# Interface mutations in a minibinder against bacterial excisionase (Xis)

Target, the DNA-binding protein Xis: MPEQTPARAPLWTVHDLARYLGVPVNTIYKWRTTGDGPPSLKVGRHVRYREQDVTTWLTTCGNQTHE

Starting minibinder, 93 residues: SLAEAARRRRQRRIIRRLKKLLRTLLRVRRKYAGAKLSKKTRRRLRNTIDAIEDLIYLAEEGGIIIEPSDYAFLFSESGKIIAAIKREAAANQ

The two are predicted to dock like this:
């Protein structure tokens, strides 16, 4: 199976996000209610995460600035 | 296998519990639709409903096996949200 077709970044489920970040799924759910996690998308009734939004959000976590 | 069947039976039971929780939250949302709720409480309710709906889908269609660590927060948070809604509705009416 050749790898010549460009890979498309699939939208992540909450489980994909948890695996990527190394945190439990419950932590993602908590962030959703506190407003602390990466932004999500709704595709129909499904909650998904775009990889770019997650990586952008991570830069804000690592480069916190005083307000 | 028998172990696989037991896991599927447990999963169906968990899904039923999540569906019951979802129905409760939707009923509360409808009952208190006219109440002035804080922005935080509205966000908590919306995001928790969305999460429960998605988890049910992932378990039924997405091939995800639900573990206690996947949903325990949703149950506890739902209870806190309902209490907050009732408190805020009483204070504002």
């Amino acid at each position: 199976m050749p790898e010549q077709t460009p890979a498309r970044a699939p939208l992540w489920t909450v489980h994909d996000l948890a695996r990527y970040l190394g945190v439990p799924v419950n932590t993602i759910y908590k962030w959703r209610t506190t407003g602390d996690g990466p932004p999500s998308l709704k595709v129909g009734r499904h909650v998904r995460y775009r990889e770019q939004d997650v990586t952008t959000w991570l830069t804000t976590c690592g480069n916190q600035t005083h307000e | 296998s028998l172990a696989e069947a037991a896991r599927r039976r447990r999963q169906r039971r968990i899904i039923r519990r999540l569906k019951k929780l979802l129905r409760t939250l939707l009923r509360v949302r409808r009952k208190y639709a006219g109440a002035k709720l804080s922005k935080k409480t509205r966000r908590r309710l919306r995001n928790t409903i969305d999460a429960i709906e998605d988890l049910i889908y992932l378990a039924e269609e997405g091939g995800i096996i639900i573990e206690p660590s996947d949903y325990a927060f949703l149950f506890s948070e739902s209870g806190k949200i309902i209490a907050a809604i009732k408190r805020e509705a009483a204070a504002n009416q």

The site on Xis joined a helical face, including Asn26, Tyr29, Arg32 and Thr33, to a basic stretch from Lys42 to Arg48. Binder helix 2 spanned both regions, and helix 3 lay against the helical face. All complexes were modeled, and the binding outcomes were predicted from them rather than measured.

Each candidate was made from, and compared with, the parent sequence, meaning the best design at that point. All mutations were in the binder.

## Asn47 to Leu, Tyr57 to Asp and Phe73 to Tyr

Asn47 had hydrogen-bonded to the backbone of Xis Arg32, Tyr57 had rested against Xis His46, and Phe73 had covered Xis Asn26, Tyr29, Lys30 and Thr33. Predicted affinity was higher, and this candidate became the parent sequence. Leu47 stayed against Xis Arg32, Asp57 formed a salt bridge with Xis Arg45, and Tyr73 hydrogen-bonded to Xis Thr33. The added polar pairings may have helped, although no mutation was isolated.

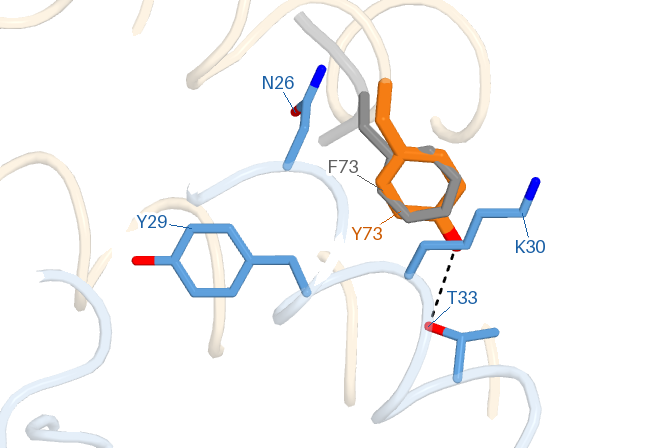
Phe73 to Tyr, with the old side chain gray, the new one orange, and Xis Asn26, Tyr29, Lys30 and Thr33 blue. Only one of the repeated predictions is pictured each time, with dashes for its possible hydrogen bonds; a bond that most other predictions lack is treated as absent in the text.

## Ala51 to Asn

The methyl group of Ala51 had touched Xis Tyr29. The calculation disfavored asparagine, and the parent stood. Asn51 hydrogen-bonded to Xis Arg32 and the Tyr29 backbone, but binder Asp50, Asp54 and Tyr73 lost contacts, which may have outweighed the gain.

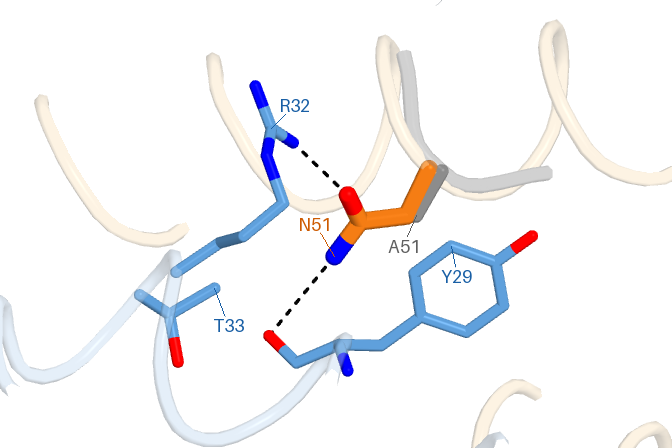
Ala51 to Asn beside Xis Tyr29, Arg32 and Thr33.

## Asp54 to His, Leu55 to Phe and Ile64 to Val

Asp54 had hydrogen-bonded to Xis Tyr29 and the Val47 backbone and paired with Xis Arg48. Leu55 had contacted Xis Tyr29, and Ile64 Xis His15. Predicted affinity was far lower, and the candidate was dropped. No reliable complex emerged, possibly because the carboxylate was lost or the larger rings crowded Xis Tyr29.

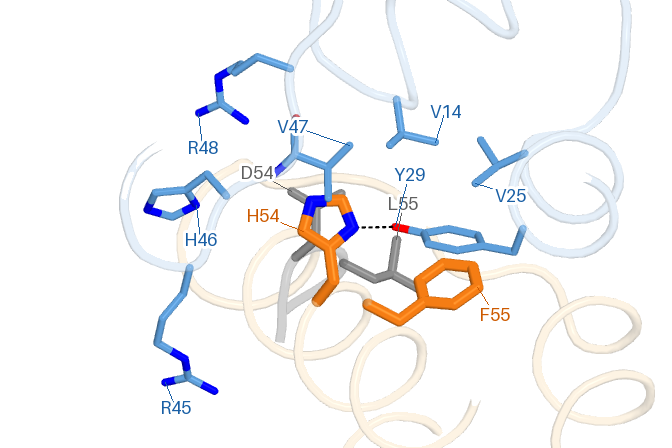
Asp54 to His and Leu55 to Phe near Xis Tyr29, Val47 and Arg48.

## Ala51 to Asn, Leu55 to Ile and Asp57 to Arg

Ala51 and Leu55 had lain against Xis Tyr29, while Asp57 had paired with Xis Arg45. This combination was strongly disfavored by the calculation and discarded. The binder could not be placed with confidence; repulsion between Arg57 and Xis Arg45 was one plausible cause.

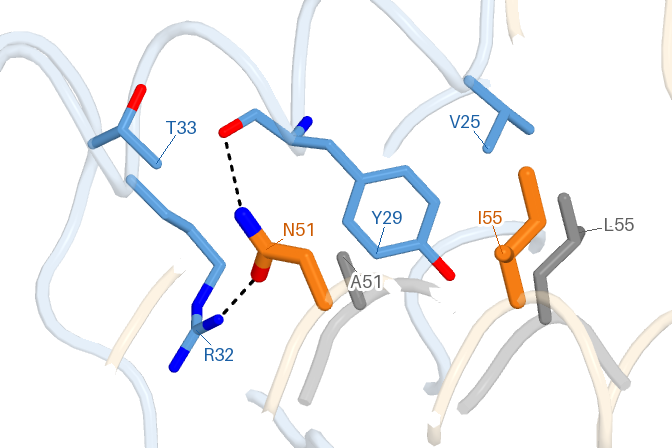
Ala51 to Asn and Leu55 to Ile near Xis Tyr29 and Arg32.

## Arg7 to Gln, Ala51 to Asn and Ile81 to Val

Ala51 had touched Xis Tyr29, whereas Arg7 in helix 1 and Ile81 in helix 3 had made no lasting target contact. The calculation favored this candidate, and all three mutations were carried forward. Asn51 hydrogen-bonded to Xis Arg32, and new hydrogen bonds linked binder Asp57 to Xis His46 and binder Ser69 and Asp70 to Xis Asn26. Since Asn51 alone had been disfavored, the other mutations apparently mattered, but the contacts did not reveal how.

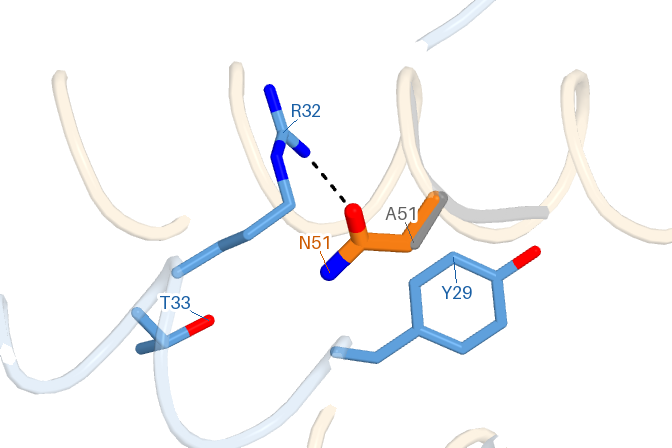
Ala51 to Asn with Xis Tyr29, Arg32 and Thr33.

## Asp50 to Glu

Asp50, in helix 2, had formed a salt bridge with Xis Lys42. With glutamate, predicted affinity was higher, giving a new parent sequence. Glu50 kept that bridge and added another to Xis Arg32, probably because an extra methylene let the carboxylate reach both basic groups.

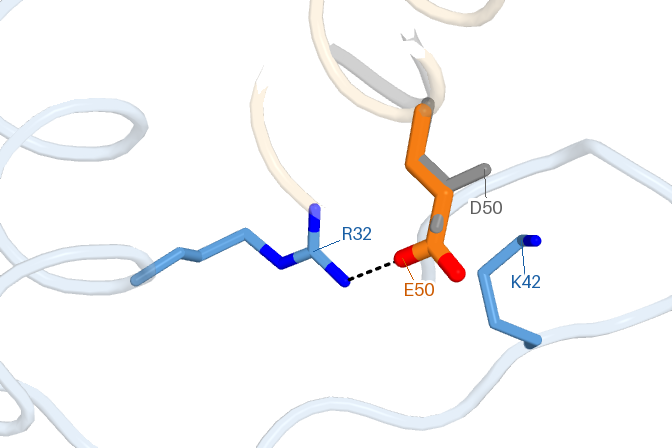
Asp50 to Glu beside Xis Arg32 and Lys42.

## Asn51 to Thr, Ser69 to Thr and Asp70 to Gln

Asn51 had hydrogen-bonded to Xis Tyr29 and Arg32, as had Ser69 and Asp70 to Xis Asn26. The candidate had much lower predicted affinity and was set aside. Its binding mode was uncertain. Although the replacements were polar, their branching or length may have spoiled the hydrogen-bond geometry.

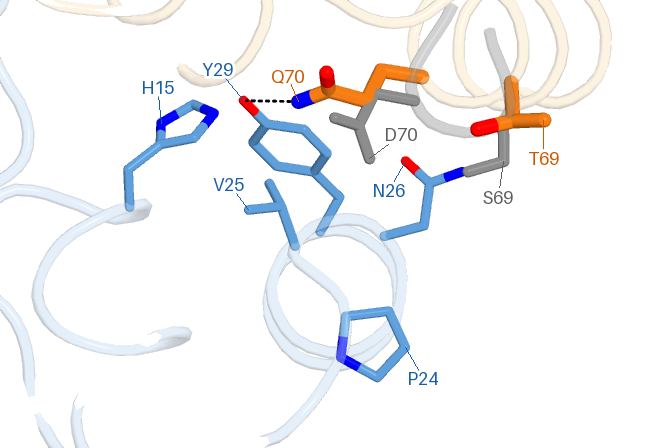
Asp70 to Gln and Ser69 to Thr near Xis Val25 and Asn26.

## Leu58 to Ala

Leu58, in helix 2, had leaned on Xis Thr13. Truncation left predicted affinity essentially unchanged, and the parent was retained. Ala58 only grazed Xis His15, suggesting that the leucine contact contributed little.

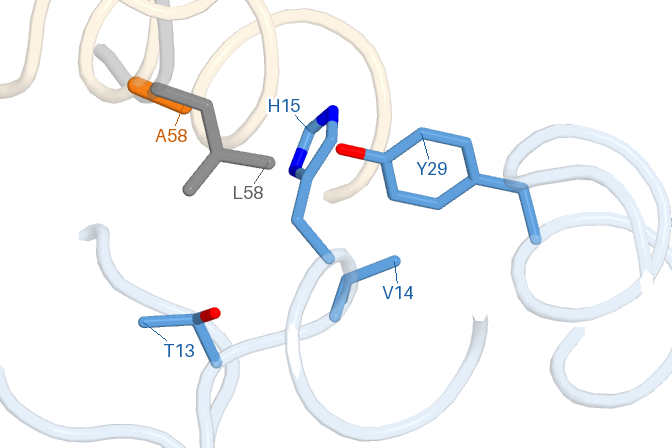
Leu58 to Ala beside Xis Thr13 and His15.

## Asp70 to Asn

Asp70 had touched Xis Val25 and hydrogen-bonded to the backbone and side chain of Xis Asn26. The amide was disfavored by the calculation and not kept. Asn70 scarcely reached either residue, and binder Ser69 now bonded to Xis Asn26 through its backbone instead of its hydroxyl. The charged carboxylate was probably the better hydrogen-bond acceptor here.

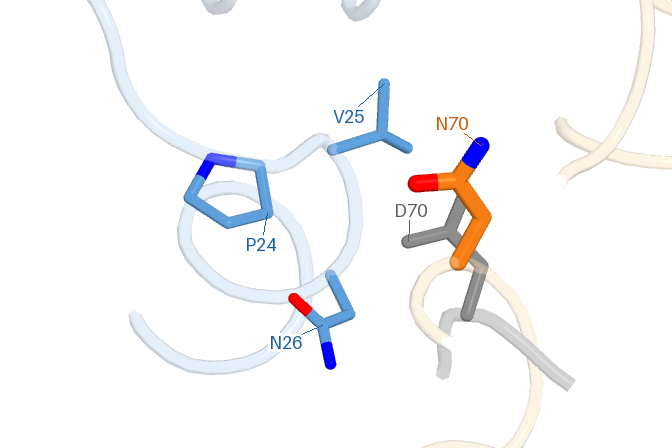
Asp70 to Asn beside Xis Pro24, Val25 and Asn26.

## Leu55 to Ile

Leu55 had met Xis Tyr29 through side-chain packing and a backbone hydrogen bond. The calculation scarcely distinguished the isomers, so leucine stayed. Ile55 preserved both interactions, suggesting tolerance for either aliphatic shape.

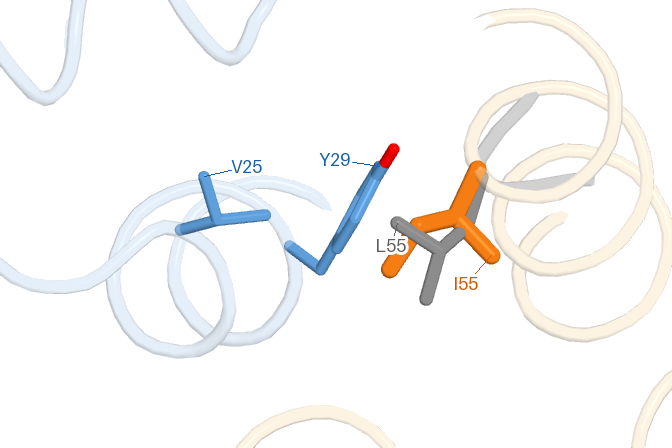
Leu55 to Ile beside Xis Val25 and Tyr29.

## Glu50 to Arg, Ile56 to Gln and Ser69 to Thr

Glu50 had bridged Xis Arg32 and Lys42, Ile56 had brushed Xis Arg45, and Ser69 had hydrogen-bonded to Xis Asn26. Predicted affinity was far lower, and the parent stood. Arg50 put positive charge beside Xis Lys42, Gln56 remained peripheral, and Thr69 lacked the hydrogen bond. Charge reversal probably hurt, although Thr69 may also have contributed.

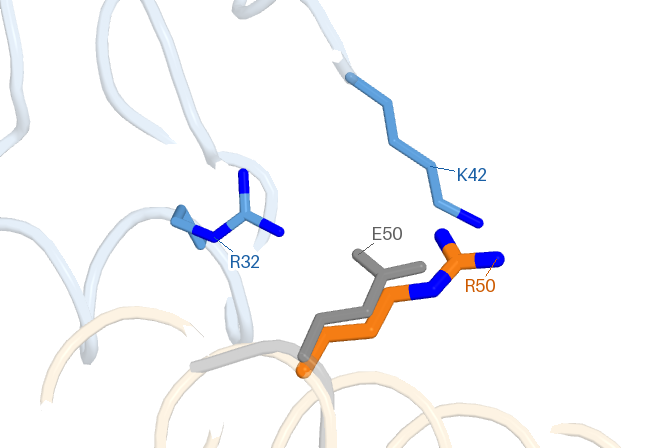
Glu50 to Arg beside Xis Arg32 and Lys42.

## Leu47 to His, Asp54 to Leu and Leu58 to Ala

Leu47 had contacted Xis Arg32, Asp54 Xis Tyr29 and Val47, and Leu58 Xis Thr13. The calculation strongly disfavored the set, which was dropped. No dependable pose was found. Because Ala58 alone had been tolerated, suspicion fell on His47 and particularly Leu54, whose side chain could not hydrogen-bond.

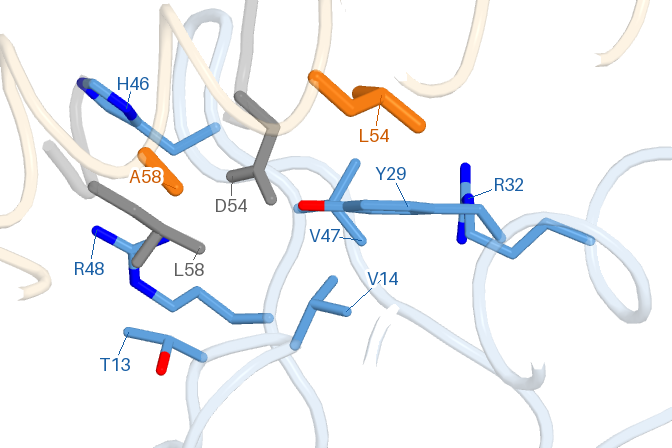
Asp54 to Leu and Leu58 to Ala near Xis Thr13, Tyr29 and Val47.

## Glu50 to Asp, Asn51 to Ala and Asp54 to Asn

The original helix 2 residues had together made polar contacts with Xis Tyr29, Arg32, Lys42 and Val47. Much lower predicted affinity ruled out the candidate. The model gave no trustworthy interface, but shortening residues 50 and 51 may have released Xis Arg32, while Asn54 removed a charge facing a basic surface.

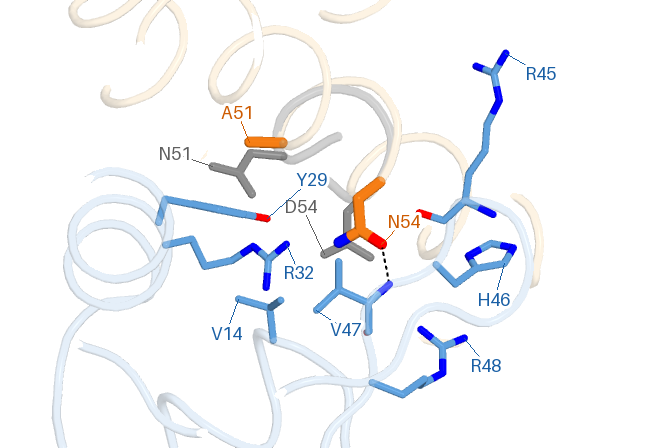
Asp54 to Asn and Asn51 to Ala near Xis Tyr29, Arg32 and Val47.

## Asp54 to Glu, Asp57 to Arg and Asp70 to Asn

Asp54 had engaged Xis Tyr29 and Val47, Asp57 Xis Arg45 and His46, and Asp70 Xis Val25 and Asn26. Their replacement was heavily disfavored by the calculation and not adopted. The binder had no well-defined placement. Asn70 had already been unfavorable alone, and extra length at 54 or positive charge at 57 may have compounded it.

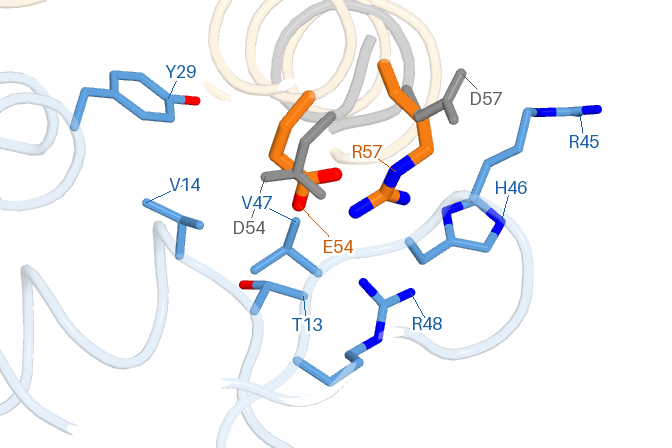
Asp54 to Glu and Asp57 to Arg near Xis Tyr29, Arg45, His46 and Val47.

## Asn51 to Ala, Asp70 to Tyr and Tyr73 to Phe

Asn51 had bonded to Xis Tyr29 and Arg32, and Asp70 to Xis Asn26, while Tyr73 had covered Xis Asn26, Tyr29 and Lys30. Predicted affinity was far lower, leaving the parent in place. New contacts could not be assigned reliably; the loss of hydrogen bonds from positions 51 and 70 was a possible explanation.

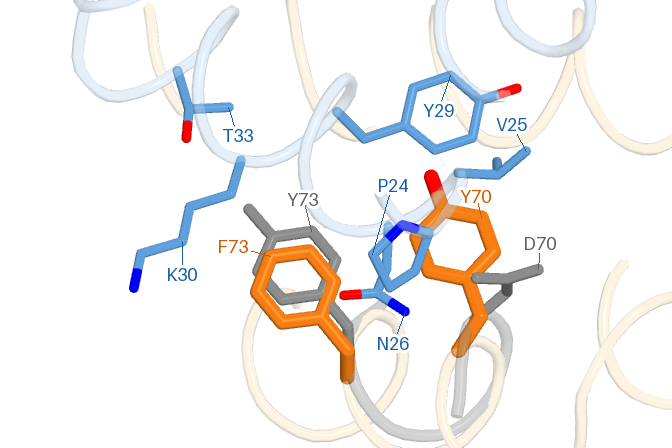
Asp70 to Tyr and Tyr73 to Phe, overlaid on the parent's pose, near Xis Asn26, Tyr29 and Lys30.

## Arg43 to Glu, Leu47 to Tyr and Asp57 to Leu

Arg43 had hydrogen-bonded to the backbone of Xis Arg32 and Thr33, Leu47 had touched Xis Arg32, and Asp57 had engaged Xis Arg45 and His46. Predicted affinity was about the same, and the parent was kept. Glu43 made no steady contact, and binder Glu50 lost its bridge to Xis Lys42. However, Tyr47 lay against Xis Arg32 and Thr33, and Leu57 against Xis Arg45 and His46, so packing may have offset the polar losses.

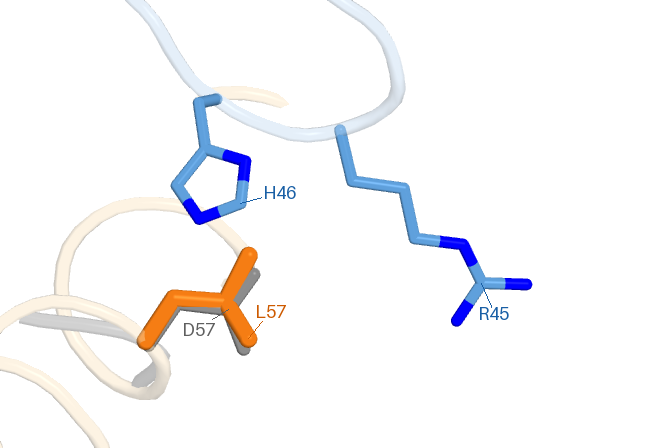
Asp57 to Leu beside Xis Arg45 and His46.

## Glu53 to Met, Asp57 to Pro and Ser69 to Glu

Glu53 had rested on Xis Arg45, Asp57 had bonded to Xis Arg45 and His46, and Ser69 to Xis Asn26. The calculation strongly disfavored this candidate, and it was discarded. Met53 still touched Xis Arg45, but Pro57 retained only packing with Xis His46, and Glu69 hardly met Xis Asn26. Binder Glu61 and Asp70 also lost hydrogen bonds. Proline may have distorted helix 2, adding to the losses on helix 3.

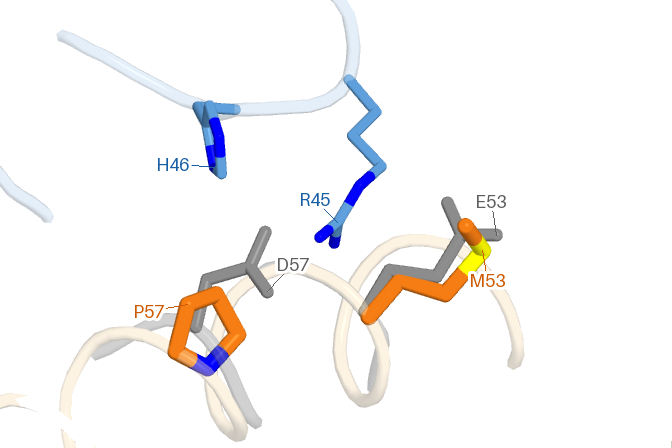
Asp57 to Pro and Glu53 to Met beside Xis Arg45 and His46.

## Leu47 to Asp, Glu50 to Asp and Ile56 to Tyr

Leu47 had packed against Xis Arg32, Glu50 had bridged Xis Arg32 and Lys42, and Ile56 had skimmed Xis Arg45. Predicted affinity was much lower, and the mutations were not kept. Asp47 and Tyr56 made only glancing contact, and Asp50 paired with Xis Lys42 alone. The loosened hold on Xis Arg32 probably outweighed a new salt bridge from binder Glu53 to Xis Arg45.

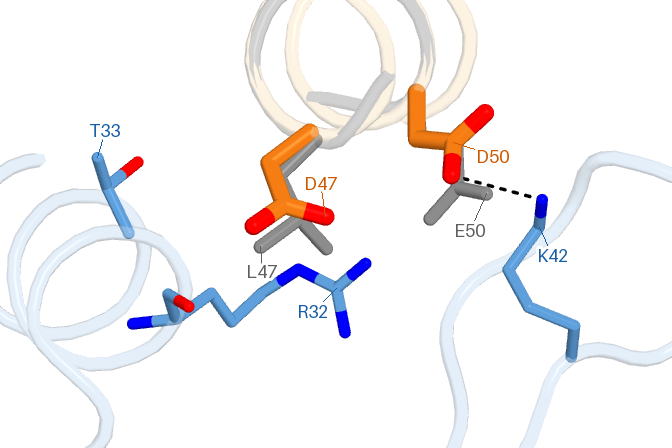
Glu50 to Asp and Leu47 to Asp near Xis Arg32, Thr33 and Lys42.

## Final design and target preferences

The best design combined Gln7, Leu47, Glu50, Asn51, Asp57, Tyr73 and Val81. Its interface was modeled confidently, and its predicted affinity was far higher than that of the starting minibinder.

Final sequence: SLAEAAQRRRQRRIIRRLKKLLRTLLRVRRKYAGAKLSKKTRRRLRLTIENIEDLIDLAEEGGIIIEPSDYAYLFSESGKVIAAIKREAAANQ

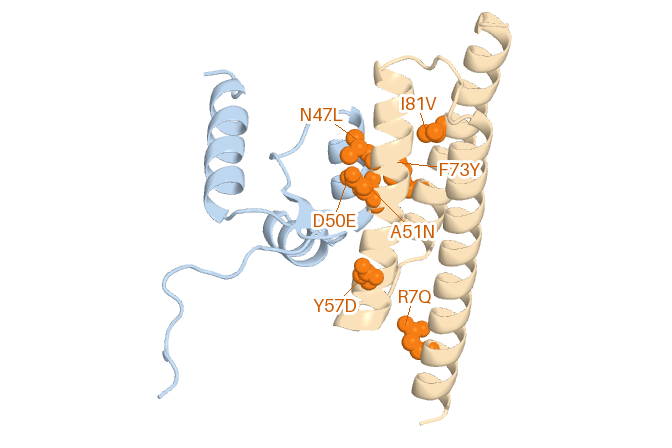
The final complex, with Xis pale blue, the binder pale orange, and side chains that differ from the start as orange spheres.

The predictions favored an acidic face on helix 2 opposite the basic residues of Xis. Glutamate at 50 had the reach for both Xis Arg32 and Lys42. Aspartate at 54 linked Xis Tyr29 to the Val47 backbone, and every candidate replacing it was strongly disfavored, although each carried other mutations. On helix 3, the favored arrangement placed Ser69 and Asp70 at Xis Asn26 and an aromatic ring at 73 across Xis Tyr29 and Lys30.

Position 47 suited a side chain able to pack against Xis Arg32, and Asn51 was favored only alongside other mutations. The calculation tolerated isoleucine at 55, alanine at 58 and, in one combination, leucine in place of aspartate at 57. It argued against neutralizing Asp70 and, on the weaker evidence of combined mutations, against arginine at 50 or 57, proline within helix 2, aspartate or histidine at 47, and threonine or glutamate at 69.